The starting design was an antibody Fv modelled against a metal-binding protein from Aliivibrio, or possibly one domain of it.

Target sequence: MKQDIHGHVVLNMLLDTNVPLSYLALEEKIEAEFGSEVCFHTCSQQNLSLSELLEFLLSKRKIVEIESGLIANPDRICNH

Starting design: VH: QVQLVQSGAEVKKPGASVKVSCKGSGYGANKGSAHWVRQAPGQRLEWIGEILLALGVTYYNQKFKGRVTLTVDISASTAYMELSSLRSEDTAVYYCARTLLDERTDNDIYVWGQGTLVTVSS VL: DVVMTQSPLSLPVTPGEPASISCRSSQSVLLGNSNIFLNWYLQKPGQSPQLLIYGASYRASGVPDRFSGSGSGTDFTLKISRVEAEDVGVYYCMQNRHEPYTFGQGTKVEIK

Predicted starting complex, target first:
Amino acid sequence: MKQDIHGHVVLNMLLDTNVPLSYLALEEKIEAEFGSEVCFHTCSQQNLSLSELLEFLLSKRKIVEIESGLIANPDRICNH
Amino acid sequence: QVQLVQSGAEVKKPGASVKVSCKGSGYGANKGSAHWVRQAPGQRLEWIGEILLALGVTYYNQKFKGRVTLTVDISASTAYMELSSLRSEDTAVYYCARTLLDERTDNDIYVWGQGTLVTVSS
Amino acid sequence: DVVMTQSPLSLPVTPGEPASISCRSSQSVLLGNSNIFLNWYLQKPGQSPQLLIYGASYRASGVPDRFSGSGSGTDFTLKISRVEAEDVGVYYCMQNRHEPYTFGQGTKVEIK
Repeated sequence: MKQDIHGHVVLNMLLDTNVPLSYLALEEKIEAEFGSEVCFHTCSQQNLSLSELLEFLLSKRKIVEIESGLIANPDRICNH
Repeated sequence: QVQLVQSGAEVKKPGASVKVSCKGSGYGANKGSAHWVRQAPGQRLEWIGEILLALGVTYYNQKFKGRVTLTVDISASTAYMELSSLRSEDTAVYYCARTLLDERTDNDIYVWGQGTLVTVSS
Repeated sequence: DVVMTQSPLSLPVTPGEPASISCRSSQSVLLGNSNIFLNWYLQKPGQSPQLLIYGASYRASGVPDRFSGSGSGTDFTLKISRVEAEDVGVYYCMQNRHEPYTFGQGTKVEIK
């Protein structure tokens, strides 16, 4: 059974590292914390792969891709 | 609630440039993205681009890349759009807009300025 | 660019009657199996646009429940169950799946 993870968890991982992360580095962090059988959801989306989640987050400007990797957009982080 | 006030109407000659300002006020005025959208007479709305207010990262409609520059002065809560090499086809109402800053992750363009008429005539 | 095509372009209505506006995109505006990047805006006479519907079917805050959106992929519909005088204006669909973001031609709703 896949563990279902809210996309804000990924946003928090990016914020907490304070450095840009590559896709592979992010995938490794997720596997270390949650295992290899994971899927993702947002308020409006379910059953996303990591790549689909990242495309959603990029399209909504919740994360930004720069030369050295992915970073969180500080203006789009949930503050609750 | 964020409110957006744009600079006044402009009349320009072909080949000139125009810079439209968009001042935000209210809670969250410095957060999220500023979008720019124009509407020429009798035409559909046309997205020009976006600037992320915290990061200054820009996204341009390729149609305007090279002629448009989006900037932000975060201390004044003001976004700017500069369009150069104006031609008569650039006559339009130019809107700034903001995404809604809230707790939900799926926000889209929500708050719009009053619009700025730019007229390009020889 | 993704072409957004609305029909009808002009929609005269009688208050109290239903109205329906179609929007078709030249490419899918889905991400994954359920995320839909399709918004509806209303521009009332003399005003700036205002958001009505996001994600094809979610009403923006303060939008009355007589407005509803539906559709998926490339075909979308905005319905007004009972048109009121304050609903007149130009309705635009807009996709934000693919850059550049694009709008439909607009549908002018007016009292006949």

All structures and binding effects described here were computed, not measured. Numbering runs sequentially along each chain, and residues without a heavy-chain or light-chain label belong to the target.

The antibody surrounded target Arg61. Heavy-chain Glu50 and light-chain Glu99 formed salt bridges with it, heavy-chain Leu52 and Tyr59 lay against it, and light-chain Tyr101 added a hydrogen bond. The first two heavy-chain loops met the stretch from Asn73 to Asp75, while the third reached Ser44 and Lys60. The first light-chain loop covered Gln45 and the helix bearing Glu55, Phe56, Ser59 and Lys60.

Round 1 tried heavy-chain D106E, where the aspartate had hydrogen-bonded to Ser44 and rested against Phe56. Here the change kept predicted binding about steady, and the starting design remained the baseline. The longer glutamate formed a salt bridge with Lys62, and its backbone bonded to Arg76, apparently an even trade of polar contacts.

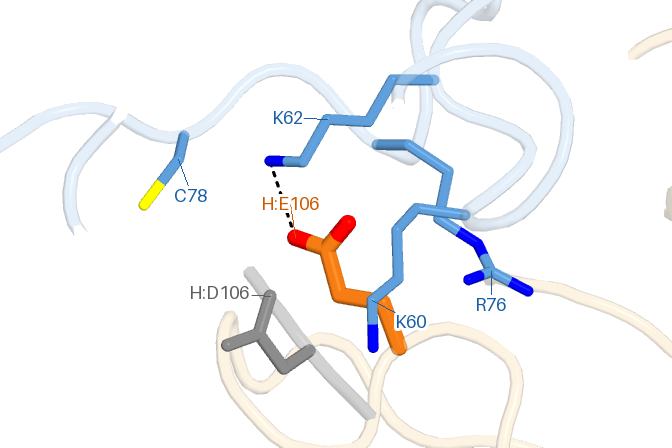
Heavy-chain D106E, with the old binder laid onto the new pose, showing the old side chain in gray, the new one in orange, and target Lys60, Lys62, Arg76 and Cys78 in blue. Each close-up shows one of several predicted models, with close polar atoms joined by dashes; the discussion ignores those that don't recur across predictions.

Round 2 made heavy-chain I109T, at an isoleucine with no lasting target contact. This variant's predicted binding was stronger than the baseline's, and the change was carried forward. The threonine made no lasting contact either, but heavy-chain Asp106 gained a salt bridge with Lys62, and heavy-chain Asp108 one with Arg76. The smaller, more polar residue may have let the loop present its acidic groups better.

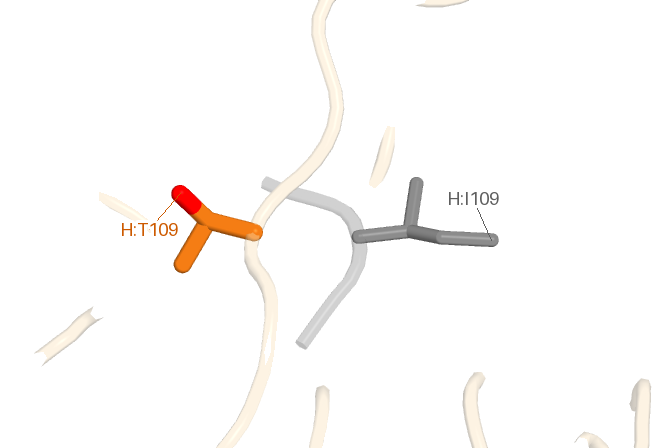
Heavy-chain I109T, with no target residue near enough to draw.

Round 3 combined heavy-chain N30D, G32Y and D108Y. The asparagine had grazed Asp75, the glycine backbone had bonded to it, and the aspartate had paired with Arg76. The computed verdict was destabilizing for binding, so the set was dropped. The new aspartate still only grazed Asp75. Heavy-chain Tyr32 kept the backbone bond and lay against Asp75 and Arg76, heavy-chain Tyr108 met Lys60 and Arg76, and heavy-chain Lys31 lost Asp75. Added packing perhaps failed to repay the lost salt bridge, though no change was isolated.

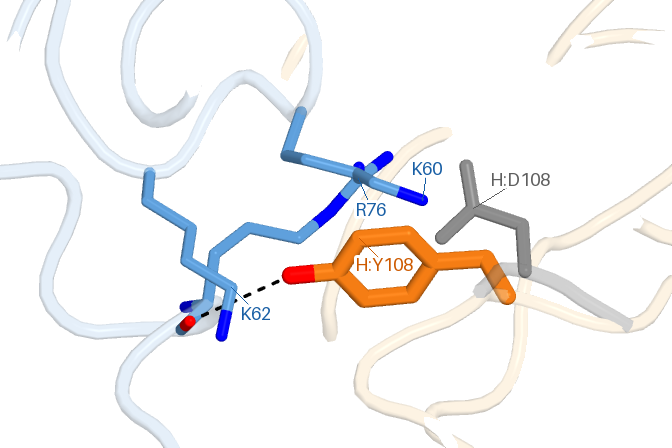
Heavy-chain D108Y beside target Lys60, Lys62 and Arg76.

Round 4 tried light-chain F37Y, at a ring that had rested on Ser59 and Lys60. Here the change raised predicted binding, and it joined the baseline. Tyrosine preserved that packing and added a hydrogen bond to Ser59, suggesting that a polar group suited this part of the helix.

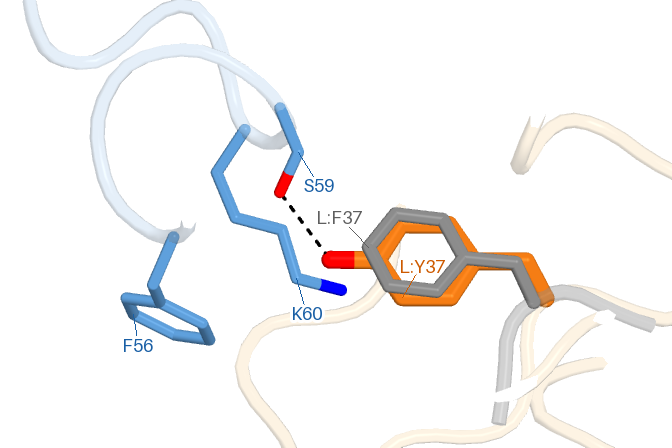
Light-chain F37Y beside target Phe56, Ser59 and Lys60.

Round 5 reversed a charge with heavy-chain R104E, where the arginine had no steady partner on the target. Modelled binding was on par with the baseline, which stood. Glutamate found no partner either, probably explaining the tolerance, although heavy-chain Thr99 lost its hydrogen bond to Arg76.

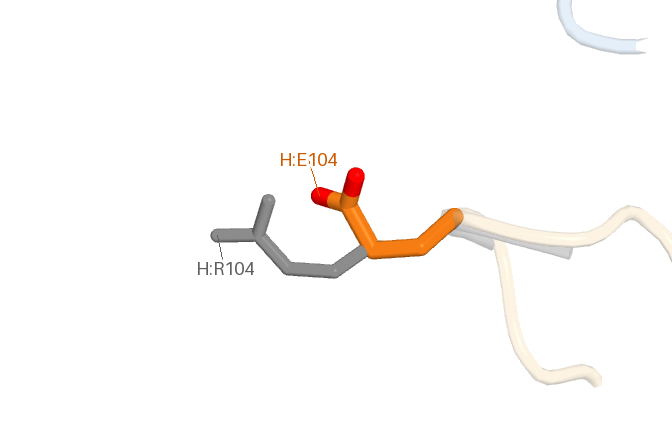
Heavy-chain R104E, with no target residue within drawing range.

Round 6 made heavy-chain Y59E, replacing a ring that lay against Arg61. The predicted effect was strongly destabilizing for binding, and the tyrosine stayed. Glutamate made no stable target contact, and heavy-chain Ala54 lost Pro74 while heavy-chain Leu52 picked up Val64. Arg61 already had acidic partners, so a broad surface to lie against was probably worth more than another negative charge.

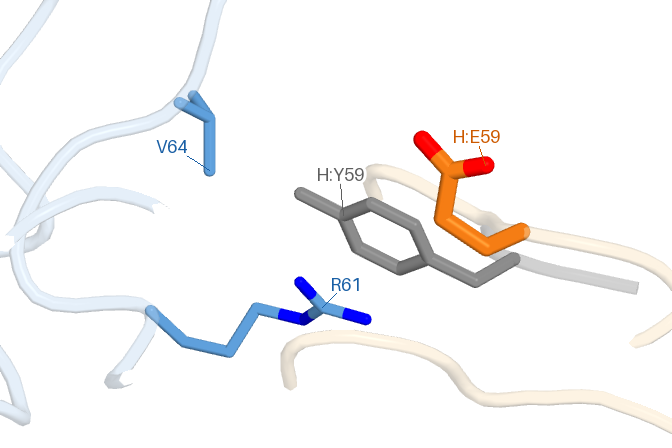
Heavy-chain Y59E with target Arg61 and Val64.

Round 7 tried light-chain R97L, at an arginine salt-bridged to Glu55. Here the change left predicted binding about level and was not adopted. Leucine only brushed Ser59. The bridge may have contributed little overall, as often happens when charged groups must shed water to pair.

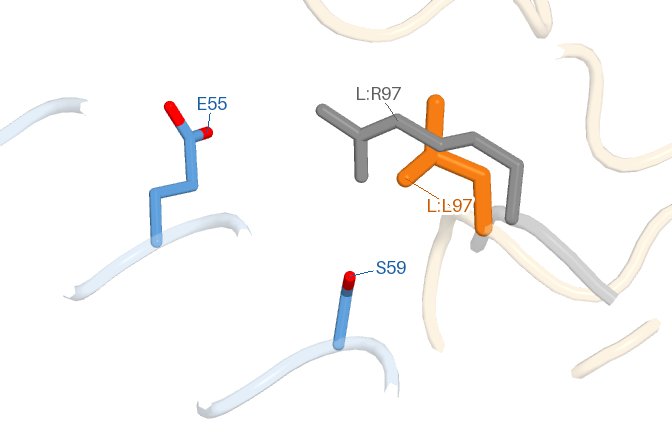
Light-chain R97L with target Glu55 and Ser59.

Round 8 made heavy-chain N107Q, lengthening an amide that hydrogen-bonded to Lys60. This variant was expected to bind about as well as the baseline, which was retained. Glutamine had no persistent contact, and heavy-chain Asp106 lost its contact with Phe56 and its backbone bond to Lys60. These interactions seemed dispensable in this setting.

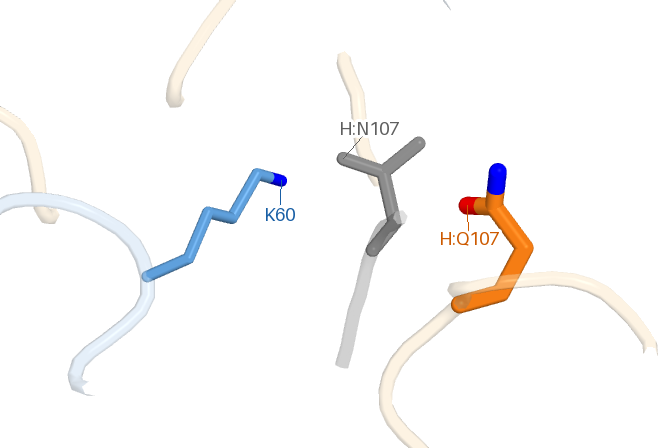
Heavy-chain N107Q with target Lys60.

Round 9 tried heavy-chain T99K, where the threonine hydrogen-bonded to Arg76. The computed verdict was destabilizing for binding, and the change was discarded. Lysine pressed against Arg76, bringing like charges together, a likely cause of the decline. Heavy-chain Glu103 also lost Cys78, although heavy-chain Asp106 gained a hydrogen bond to Ser44.

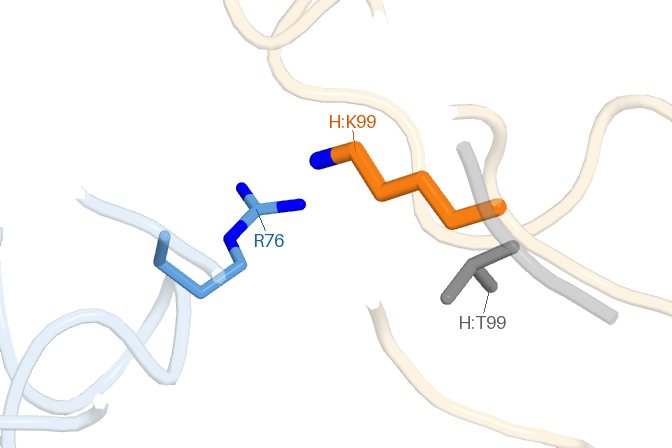
Heavy-chain T99K beside target Arg76.

Round 10 made heavy-chain E103H, at a glutamate resting against Cys78. Here the change held predicted binding about steady, leaving the baseline in place. Histidine lay against the same cysteine, so this contact appeared not to require a negative charge.

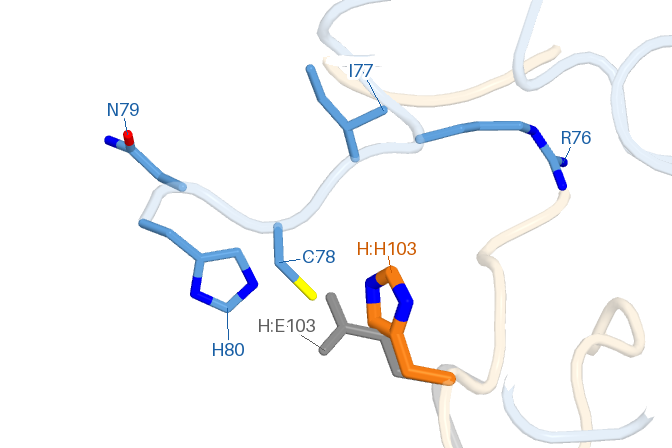
Heavy-chain E103H beside the target stretch from Arg76 to His80.

Round 11 combined heavy-chain T99R and E103H with light-chain N35F. The threonine had bonded to Arg76, the glutamate had touched Cys78, and the asparagine had lain against Gln45 and Phe56. Modelled binding was weaker than the baseline's, and none of the changes was kept. Arginine bonded to the Ser59 backbone but sat near positively charged Arg61. Histidine bonded to Asn79, while phenylalanine retained the old packing and bonded through its backbone to Gln45. Nearby hydrogen bonds were both gained and lost. Repulsion at heavy-chain position 99 would fit round 9, but the changes' effects could not be separated.

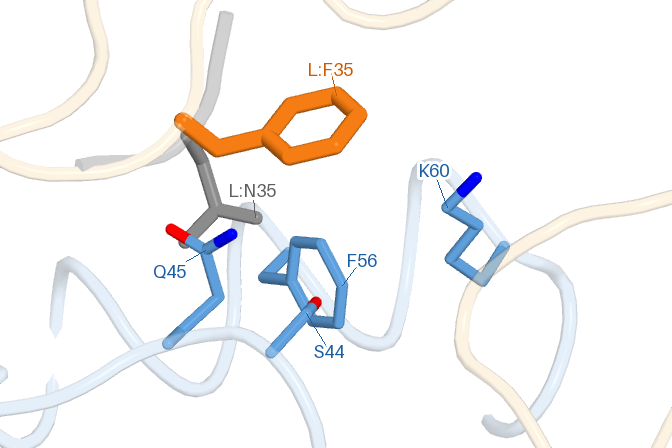
Light-chain N35F, with the old binder laid onto the new pose, beside target Ser44, Gln45, Phe56 and Lys60.

Round 12 joined heavy-chain Y59M and D106W with light-chain N33L. The tyrosine had flanked Arg61, the aspartate had engaged Phe56, Lys60 and Lys62, and the asparagine had skimmed Gln45. The set was predicted to be strongly destabilizing for binding and was dropped. Methionine still touched Arg61, and leucine still skimmed Gln45. Tryptophan bonded to the Lys60 backbone and lay against Lys60, Arg61 and Arg76, but the Lys62 salt bridge was gone, as were several packing contacts elsewhere. Losing either that bridge or the tyrosine ring could have contributed.

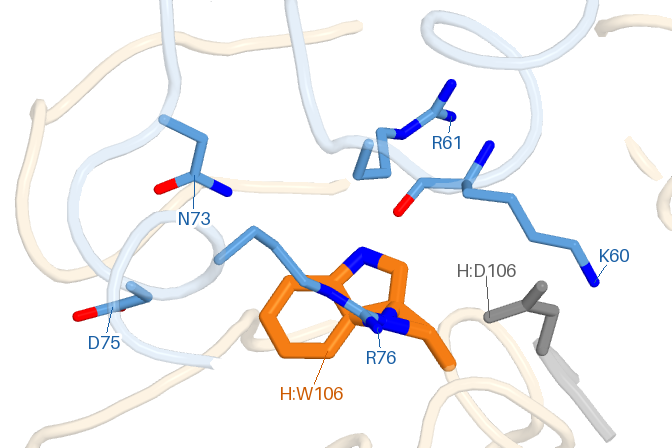
Heavy-chain D106W, with the old binder laid onto the new pose, among target Lys60, Arg61, Asn73, Asp75 and Arg76.

Round 13 combined heavy-chain R104E with light-chain S34N and E99V. The arginine had no regular contact, the serine had bonded to the Ser44 backbone, and the glutamate had paired with Arg61. Here the changes lowered predicted binding and were not kept. The new residues made only glancing contacts: glutamate with Cys43, asparagine with Ser44 and Gln45, and valine with Arg61. Removing an acidic partner from Arg61 was a plausible cost, though the serine's bond had also gone.

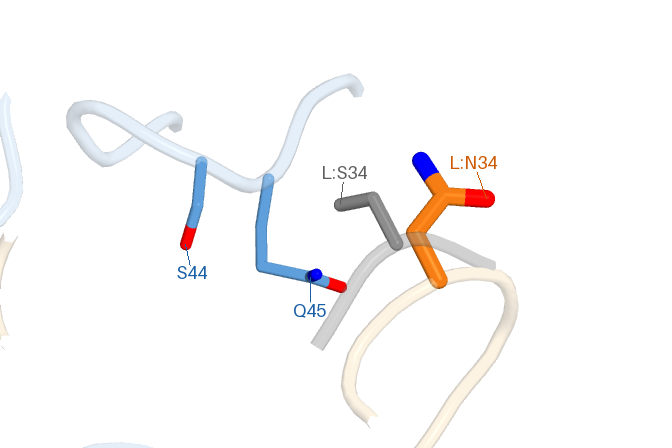
Light-chain S34N with target Ser44 and Gln45.

Round 14 repeated heavy-chain R104E and light-chain S34N, now with light-chain R97L, at the arginine paired with Glu55. This variant's computed binding was on par with the baseline, which stood. The asparagine hydrogen-bonded to Gln45, the leucine brushed Ser59, the glutamate had no steady contact, and heavy-chain Thr99 lost its bond to Arg76. The comparison pointed to light-chain E99V as the likely liability in round 13, although it was never tested alone.

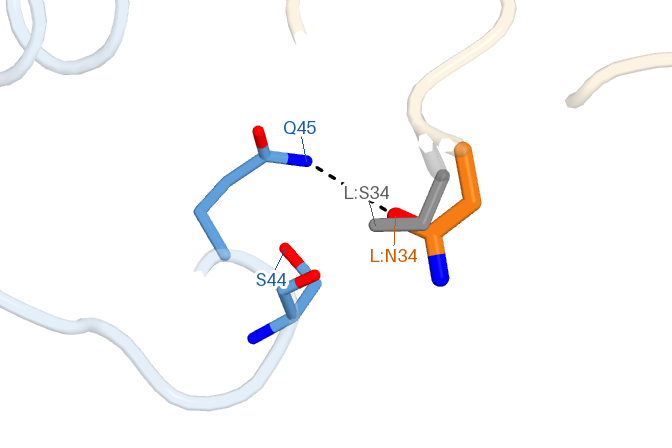
Light-chain S34N in this combination, beside target Ser44 and Gln45.

Round 15 tried light-chain R97N, again replacing the partner of Glu55. The predicted verdict was destabilizing for binding, so arginine stayed. Asparagine made no lasting contact. Light-chain Leu31 lost Glu55, light-chain Asn35 lost Phe56, and heavy-chain Asn107 lost its bond to Lys60. Because leucine had been tolerated, the missing salt bridge alone was a poor explanation. Arginine and leucine both offer a hydrocarbon stretch, which may have supported the neighbouring loops.

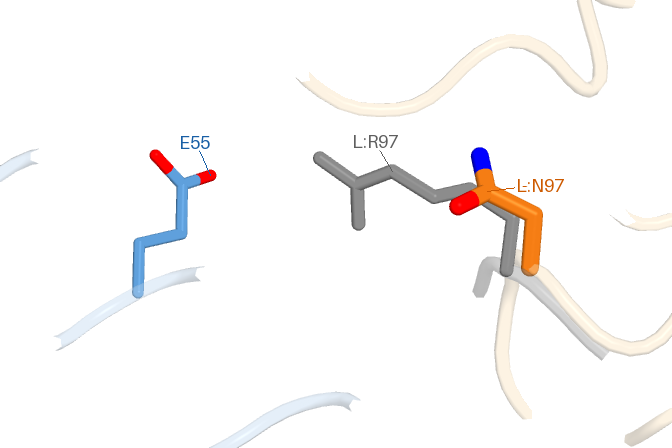
Light-chain R97N with target Glu55.

Round 16 made light-chain L31A, where leucine had rested on Glu55 and Phe56 and bonded through its backbone to Gln45. Predicted binding was weaker than the baseline's, and leucine was retained. Alanine held none of those contacts, and farther away heavy-chain Ala54 lost Pro74 and heavy-chain Leu55 lost Ile71. A methyl group was probably too short to reach the helix and steady the antibody on it.

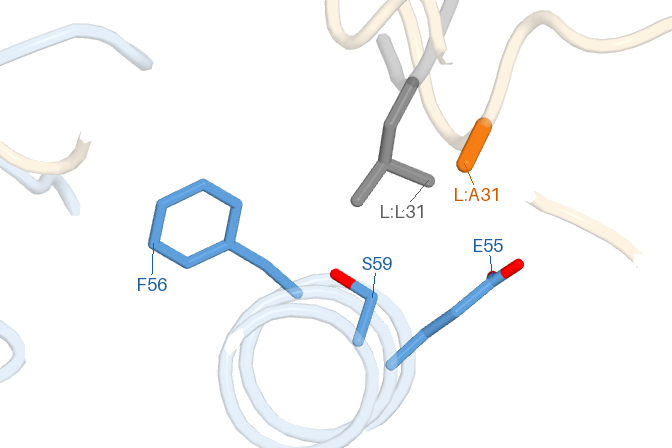
Light-chain L31A with target Glu55, Phe56 and Ser59.

Round 17 combined heavy-chain T99S and D106E with light-chain Y37Q. The threonine had bonded to Arg76, the aspartate had engaged Phe56, Lys60 and Lys62, and the tyrosine had bonded to Ser59 while covering it and Lys60. Here the changes raised predicted binding, and all three entered the baseline. Serine only grazed Arg76. Glutamate kept the aspartate's contacts, added hydrogen bonds to Thr42 and Ser44, and lay along Cys43 and Ser44. Glutamine hydrogen-bonded to Lys60, while light-chain Leu31 spread onto Ser59 and Lys60 and the light-chain Asn33 backbone bonded to Gln45. Heavy-chain Asn107 lost its bond to Lys60. Glutamate's extra reach may have helped, but it had been neutral alone in the starting design, so the credit belonged to the combination.

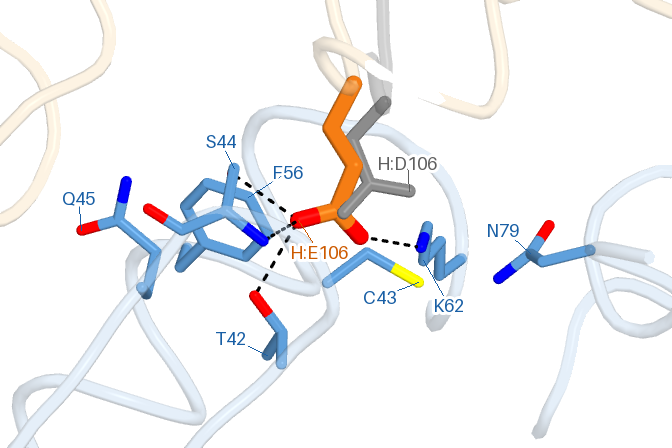
Heavy-chain D106E beside target Thr42 to Gln45, Phe56, Lys62 and Asn79.

That variant was the best overall, differing from the start by heavy-chain T99S, D106E and I109T and light-chain F37Q. Its predicted binding was far better than the starting design's, with moderate confidence in the modelled interface.

Final design: VH: QVQLVQSGAEVKKPGASVKVSCKGSGYGANKGSAHWVRQAPGQRLEWIGEILLALGVTYYNQKFKGRVTLTVDISASTAYMELSSLRSEDTAVYYCARSLLDERTENDTYVWGQGTLVTVSS VL: DVVMTQSPLSLPVTPGEPASISCRSSQSVLLGNSNIQLNWYLQKPGQSPQLLIYGASYRASGVPDRFSGSGSGTDFTLKISRVEAEDVGVYYCMQNRHEPYTFGQGTKVEIK

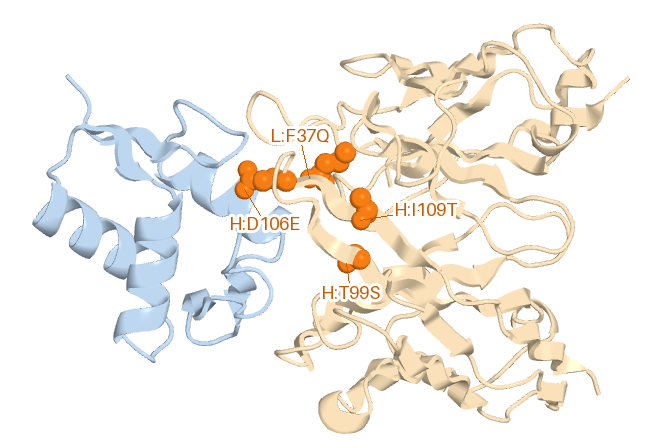
The whole final complex, with the target in pale blue, the binder in pale orange and the side chains that differ from the start as orange spheres.

The predictions favored a binder that met this target's basic residues with both acidic groups and packing. Around Arg61, that meant glutamates at heavy-chain 50 and light-chain 99 and an aromatic ring at heavy-chain 59. Acids at heavy-chain 106 and 108 served Lys62 and Arg76, apparently aided by threonine at heavy-chain 109. On the helix, the predictions preferred a leucine-sized hydrophobic side chain at light-chain 31, a hydrogen-bonding one at light-chain 37, and arginine or leucine over asparagine at light-chain 97. Heavy-chain 103, 104 and 107 tolerated the single changes tried, while heavy-chain 99 did best small and uncharged. The predictions argued against placing a positive charge there, trimming light-chain Leu31, or taking away the ring and acidic partners around Arg61.